Nanobody substitutions at the surface of ribosomal protein uL30m

The surface covered by the nanobody runs from a patch of β-strands, across a helix, to the C-terminal tail of the target, the large ribosomal subunit protein uL30m from Saccharomycetales. All structures and effects described here come from computational prediction and assessment of the binding interface, not from measurement.

Target sequence: MWYRVTQVRSTIGLPKKLRNTALAMGLKKRGNVVYQKVNAANAGQILTLKELVDVQLVDQALTREEERLLRRNPKGYSVEASA

Starting nanobody: QVQLQESGGGLVQAGGSLRLSCAGSGRTGSANRTAWFRQAPGKEREFVSSINFNGGTKVYRDSVKGRFTIARDNAANAVYLQMNSLKPEDTAVYYCAAYERDRNYYYWGQGTQVTVSS

Backbone model:
Amino acid sequence: MWYRVTQVRSTIGLPKKLRNTALAMGLKKRGNVVYQKVNAANAGQILTLKELVDVQLVDQALTREEERLLRRNPKGYSVEASA
Amino acid sequence: QVQLQESGGGLVQAGGSLRLSCAGSGRTGSANRTAWFRQAPGKEREFVSSINFNGGTKVYRDSVKGRFTIARDNAANAVYLQMNSLKPEDTAVYYCAAYERDRNYYYWGQGTQVTVSS
């Protein structure tokens, strides 16, 4: 099980502790998605960021490329437009 | 909640064809994109193909382009992957996944085995 954590608010104007916690998880800007294993330490960090993030429990952790391929038009792959 | 179910996998000889089905992926208005991924034993999972909600954009991994065709059947609320000219290297568990933009949520199927014998 994984926490799929999406940053939904900017860290601009927030205390340095919150910005640093977000950066340590890999959250740099709105829309960033990171995966964290379900455990007490990660849950605590997510609670610290509760106002900045959206959290989903998922069975599969996706790579950044997989997230992009699933959510958006990819780059570097063959694209075929239909009529 | 939506659960995706893959079907249509099986054993086939090289050069043969299979058609995979992903049911529930066309929970309409909710899923913006449906994709197929595959994972062979001992290898990293890889992207195979995807299709957007209206079928206007289809994406293929280069190694399957021209052999695999993805299509959406809105009436059946399903997505299909037609796999032709199958090769032993296509052997893997195939997973379908769907992304729902409004909920920022994805769904992942349990997988269907495809085995291509030489």

Residues are numbered sequentially along each chain, not by an antibody scheme. Initially, the nanobody's CDR3 lies against target strand residues Arg4, Thr6 and Gln56 and helix residue Leu70. CDR1 meets target Leu70, Arg72 and Asn73, CDR2 follows the tail, and the framework touches both helix and loops. Every substitution is in the nanobody. Each mutant is built on and compared with the reference, the best design so far, beginning with the starting sequence.

The mutant p.Arg33Gln/p.Ala35Tyr/p.Ala97Ile/p.Asn104Trp is predicted to be damaging. In the reference, Arg33 of CDR1 hydrogen-bonds to target Arg72 and Asn73, both alanines lie by target Leu70, and Asn104 of CDR3 bonds to target Arg4 and Thr6. Lost bonds or crowding could be responsible, but the mutant cannot be placed reliably.

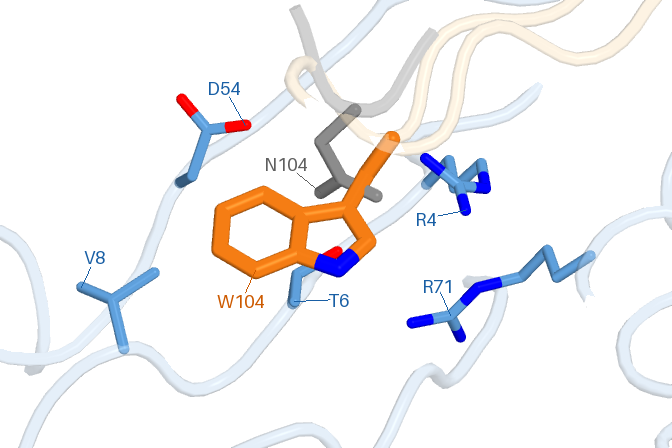
Close-up of p.Asn104Trp overlaid on the reference pose near target Arg4, Thr6 and Asp54, with the old side chain gray, the new one orange and target residues blue. Here and below, any dashes link polar atoms that lie close in one sampled model; the text goes by what most predictions agree on, which may be fewer bonds.

The combination p.Arg33Ser/p.Ala35Ile/p.Tyr99Arg is also predicted to be damaging, and its binding mode is uncertain. Serine lacks the reach of Arg33, while CDR3 Tyr99, which rests on target Leu70 and Arg71, becomes a positive charge beside an already basic stretch. Either could contribute.

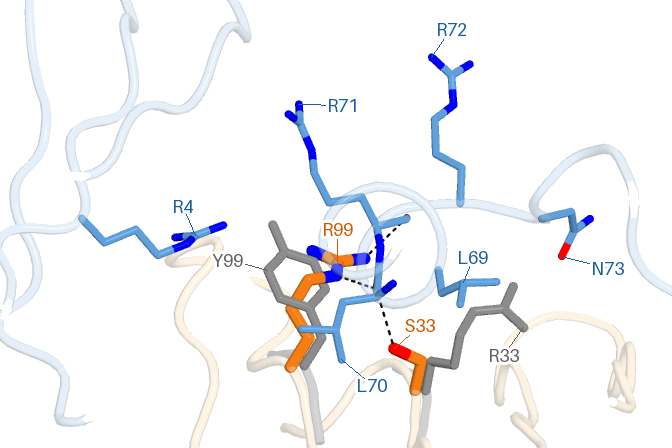
The substitutions p.Arg33Ser and p.Tyr99Arg with target Leu70, Arg71, Arg72 and Asn73.

Within CDR3, p.Asn104Tyr/p.Tyr105Thr/p.Tyr106Asp is predicted to be damaging. Reference Tyr105 leans on target Gln56, and Tyr106 nestles among target Arg4, Tyr35, Val58, Leu62 and Leu70. Aspartate probably suits that largely hydrophobic site poorly, though no dependable complex emerges to show it.

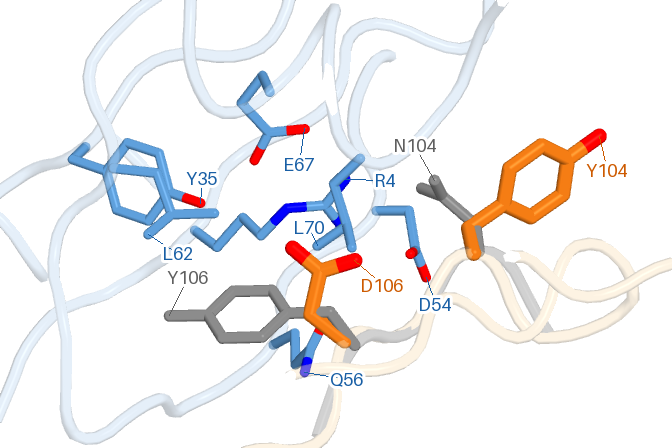
Overlay of p.Tyr106Asp and p.Asn104Tyr on the reference pose near target Arg4, Tyr35, Leu62 and Leu70.

For p.Arg33Ile/p.Gly56Gln/p.Ala98Ile/p.Tyr99Asn, the predicted effect is damaging. It removes the Arg33 side-chain bonds and the Tyr99 ring together. It also enlarges Gly56, which pairs backbones with target Ser82, and Ala98, which grazes target Leu70. The new contacts are unresolved.

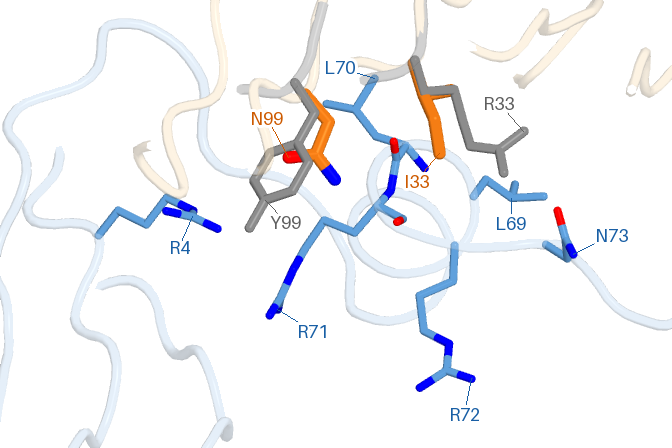
Overlay of p.Arg33Ile and p.Tyr99Asn on the reference pose beside target Leu70, Arg71 and Arg72.

The single CDR1 substitution p.Ala35Thr is predicted to be tolerated, with no real change. Alanine only brushes target Leu70, and threonine brushes both Leu69 and Leu70, while nanobody Ala97 loses its contact with Leu70. There seems to be room here but little to gain, so the reference stays.

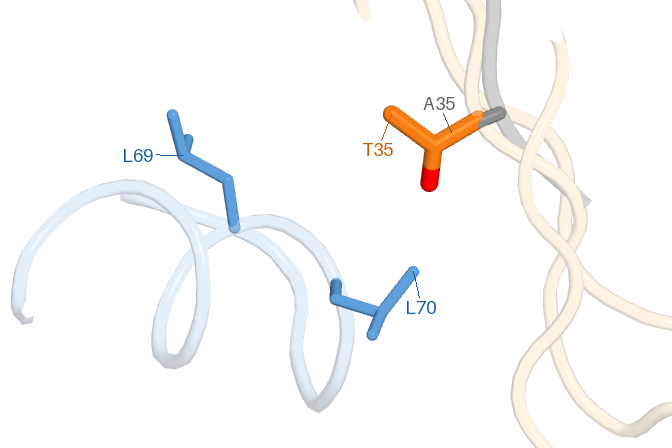
The substitution p.Ala35Thr next to target Leu69 and Leu70.

With p.Arg33Gly/p.Lys58Arg/p.Arg101Val/p.Asn104Pro, the prediction is severely damaging. Reference Lys58 pairs backbones with target Glu80, and Arg101 skims target Arg71. Glycine discards the Arg33 side chain, and proline has neither the side-chain amide nor the backbone NH of Asn104. These losses may add up, but the mutant's position is too uncertain to tell.

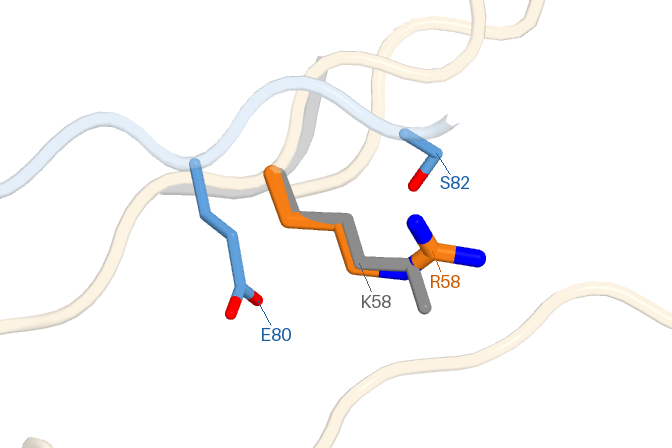
Overlay of p.Lys58Arg on the reference pose near target Glu80 and Ser82.

The mutant p.Gly55Ile/p.Tyr105Asn/p.Tyr106Trp is predicted to be damaging and yields no trustworthy docking. In the reference, the backbone of CDR2 Gly55 bonds to target Ser82, and the Tyr106 side chain is already well surrounded. Tryptophan may be too large there, although the other substitutions could equally be at fault.

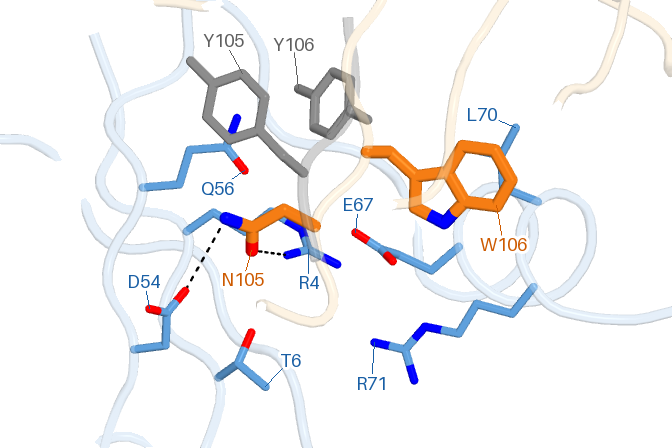
The substitutions p.Tyr106Trp and p.Tyr105Asn with target Arg4, Gln56 and Leu70.

On its own, p.Asn104Thr is predicted to be damaging, leaving the complex poorly defined. Threonine is polar too, but it is shorter and branches near the backbone. The bonds to target Arg4 and Thr6 probably depend on the particular geometry of asparagine.

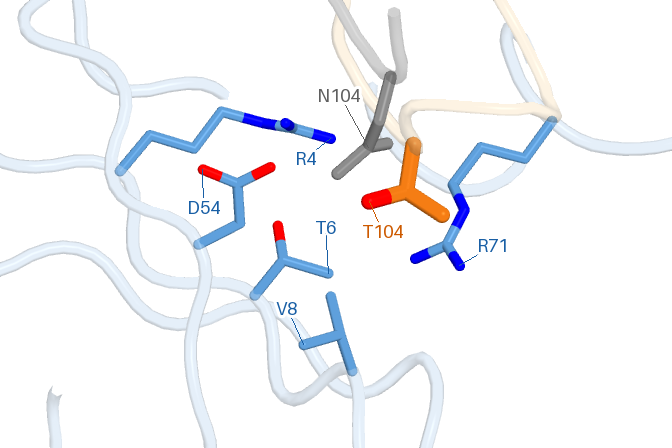
The substitution p.Asn104Thr near target Arg4, Thr6 and Asp54.

At the next position, p.Tyr105Gln is predicted to be tolerated, making little difference. Glutamine lies against target Gln56 as tyrosine does, although framework Arg45 loses a bond to the backbone of target Ala61. The ring appears dispensable, and the reference is unchanged.

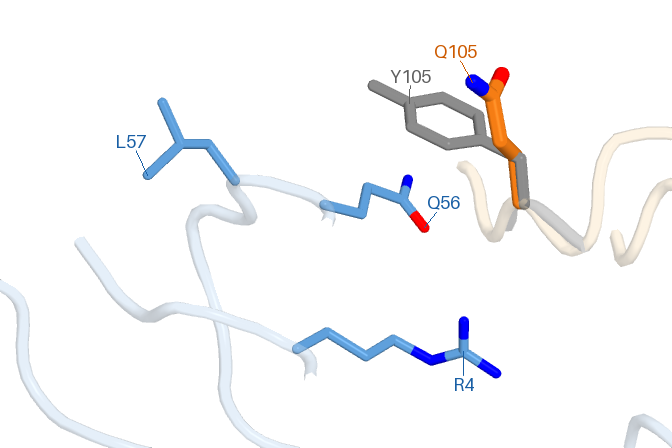
The substitution p.Tyr105Gln beside target Gln56.

A damaging effect is predicted for p.Lys58Ser/p.Tyr99Arg/p.Tyr106His, whose placement is unclear. Lys58 bonds through its backbone, which serine could in principle also do. The likelier causes are the two lost tyrosines, both of which cover target Leu70 and are replaced by more polar residues.

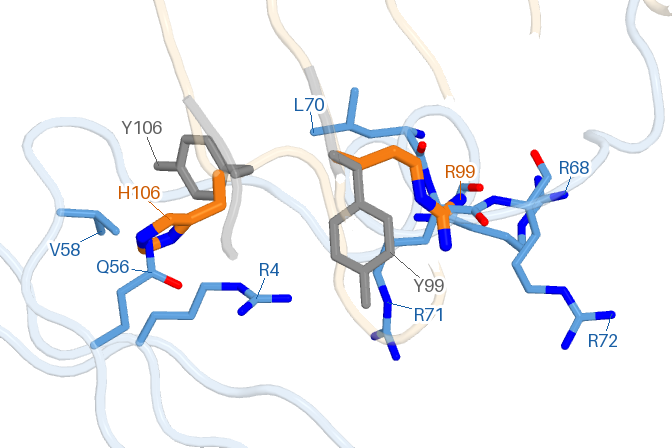
Overlay of p.Tyr106His and p.Tyr99Arg on the reference pose near target Val58, Leu70 and Arg71.

The substitution p.Tyr105Arg is predicted to be strongly advantageous. Arginine keeps the contact with target Gln56 and adds a salt bridge to target Asp54 on the strand surface. Glutamine keeps the same contact without any gain, so the charge pair is the probable cause. This mutant becomes the reference.

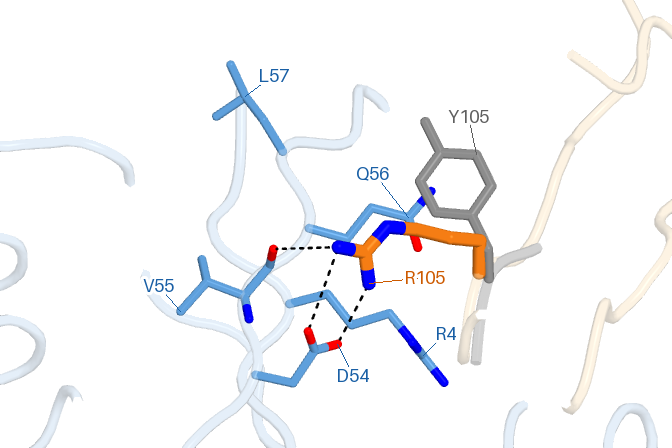
The substitution p.Tyr105Arg with target Asp54 and Gln56.

Added to that, p.Asn52Asp/p.Thr57Glu/p.Tyr106Ile is predicted to be advantageous. In CDR2, Asp52 rests on target Pro74 where asparagine makes no stable contact. Glu57 forms a salt bridge with target Arg72, replacing threonine's faint contacts with the tail. Ile106 gives up target Tyr35 and Gln60 but retains Arg4, Val58, Leu62, Leu70 and the backbone bond to Gln56, suggesting that an aliphatic side chain suffices. The gain cannot be assigned to one substitution, and all three enter the reference.

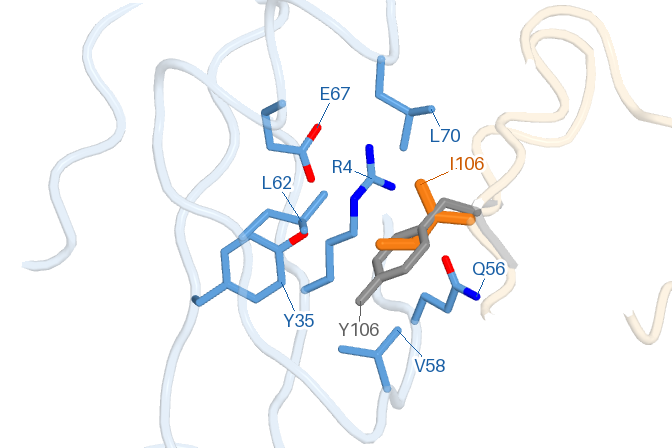
The substitution p.Tyr106Ile among target Arg4, Val58, Leu62 and Leu70.

The mutant p.Asp52Leu/p.Asn104Leu/p.Arg105His is predicted to be damaging. Leu52 still touches target Pro74. Asn104 in the current reference bonds to target Arg4, Thr6 and Asp54, whereas leucine keeps only the backbone bond to Arg4 and sits against Asp54. His105 offers Asp54 a hydrogen bond in place of the salt bridge. A thinner polar network plausibly explains the decline.

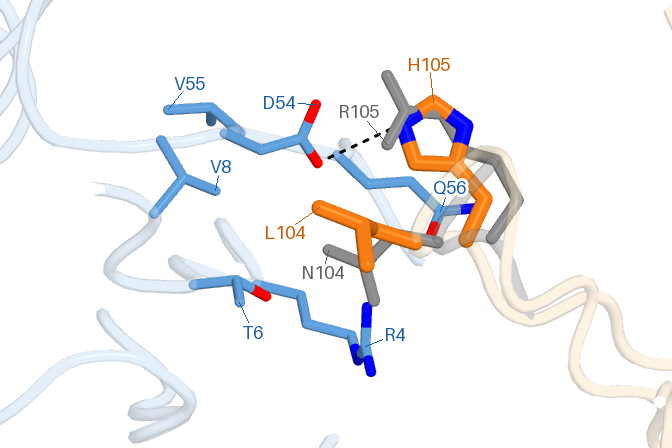
The substitutions p.Asn104Leu and p.Arg105His near target Arg4, Thr6 and Asp54.

Tested alone, p.Tyr99Asp is predicted to be severely damaging. Aspartate still touches target Leu70 and Arg71, and nanobody Arg33 loses its packing against target Arg72. These modest contact changes do not fully explain the drop. A broad ring presumably shields the leucine better than a small carboxylate, which gains no salt bridge despite the neighboring arginine.

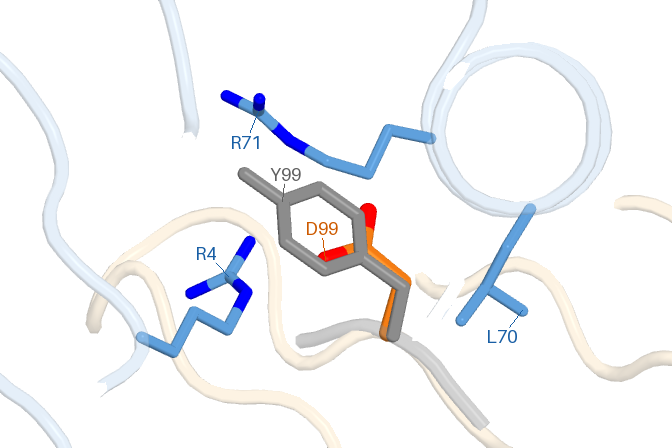
The substitution p.Tyr99Asp beside target Leu70 and Arg71.

For p.Gly55Asn/p.Val59Ala/p.Asn104Gln, the prediction is likewise severely damaging. Position 55 trades a glancing contact with target Ser78 for one with Asn73, and position 59 moves from target Ala83 to Pro74. Gln104 keeps the backbone bond to target Arg4 and still touches Thr6, but loses the side-chain bonds to Arg4, Thr6 and Asp54. The extra methylene may misplace the amide, and new Arg33 contacts with target Leu70 and Arg71 do not compensate.

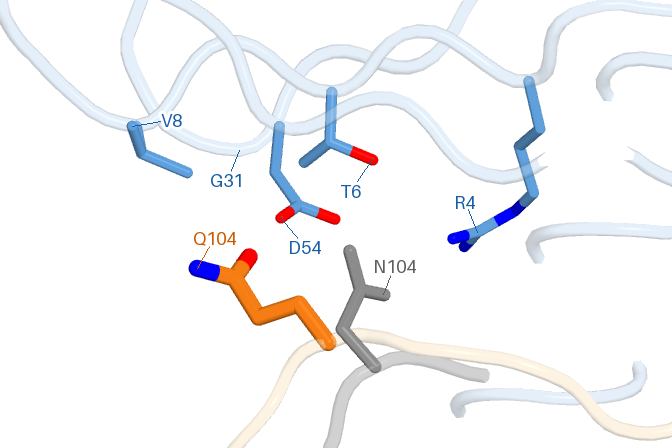
The substitution p.Asn104Gln with target Arg4, Thr6 and Asp54.

The combination p.Ala35Gly/p.Tyr99Asn/p.Arg105Gly is predicted to be severely damaging, and no reliable arrangement is found. Ala35 contributes little direct contact, but the other substitutions remove the ring over target Leu70 and the salt bridge to target Asp54. The single mutants at positions 99 and 105 suggest that both losses matter.

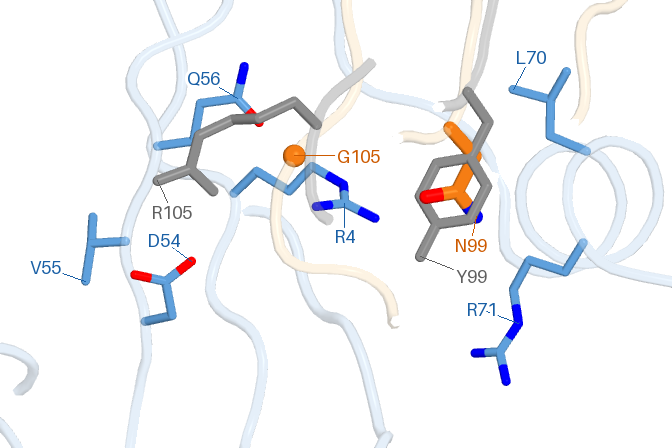
The substitutions p.Tyr99Asn and p.Arg105Gly with target Asp54, Gln56, Leu70 and Arg71.

The mutant p.Thr34Met/p.Phe53Leu/p.Gly55Glu/p.Glu100Asp is predicted to be advantageous. Where Gly55 only skims target Ser78, Glu55 lies against target Pro74 and Lys75 and forms a salt bridge with the lysine. The other three positions make no lasting target contact before or after, so Glu55 is the likeliest contributor, though it is not tested alone. The pose also shifts. Nanobody Arg33 leaves target Leu70, bonds to the Leu69 backbone and approaches the like charge of Arg72, while framework Arg45 exchanges its bonds to target Gln60 and Ala61 for packing on Gln60. All four substitutions are kept.

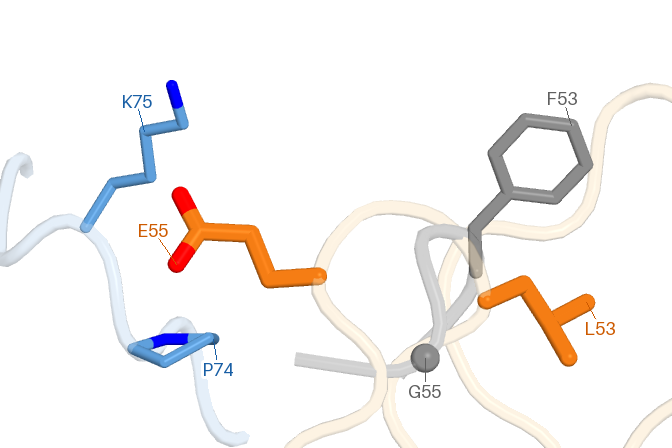
The substitutions p.Gly55Glu and p.Phe53Leu with target Pro74 and Lys75.

This mutant is the best design overall, with a confidently modelled interface and a large predicted advantage over the start. It carries p.Thr34Met/p.Asn52Asp/p.Phe53Leu/p.Gly55Glu/p.Thr57Glu/p.Glu100Asp/p.Tyr105Arg/p.Tyr106Ile.

Final nanobody: QVQLQESGGGLVQAGGSLRLSCAGSGRTGSANRMAWFRQAPGKEREFVSSIDLNEGEKVYRDSVKGRFTIARDNAANAVYLQMNSLKPEDTAVYYCAAYDRDRNRIYWGQGTQVTVSS

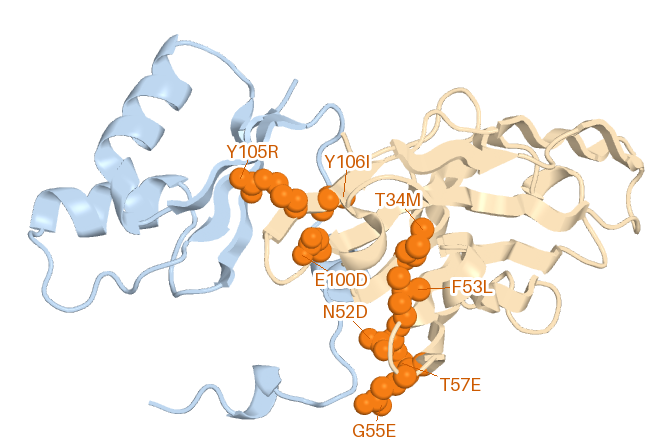
The whole final complex, with the target pale blue, the nanobody pale orange and side chains that differ from the start as orange spheres.

On the target's strands, the predictions favor precise polar partners: arginine at nanobody position 105 for target Asp54, and asparagine at 104 for target Arg4, Thr6 and Asp54. Around target Leu70 they favor hydrophobic cover, with tyrosine at 99 and isoleucine or tyrosine at 106, while framework Phe37, Phe47 and Trp108 meet target Glu66, Leu69 and Leu62, respectively. At the basic loop beyond the helix they favor an acidic CDR2, with Glu57 and Glu55 facing target Arg72 and Lys75 and Asp52 against target Pro74, although these gains come only from combined substitutions.

The predictions argue most clearly against shortening the amide at 104 to threonine or putting aspartate at 99. With less certainty, they disfavor any other replacement tried at those two positions, aspartate, histidine or tryptophan at 106, and the loss of Arg33, which is replaced only alongside other changes.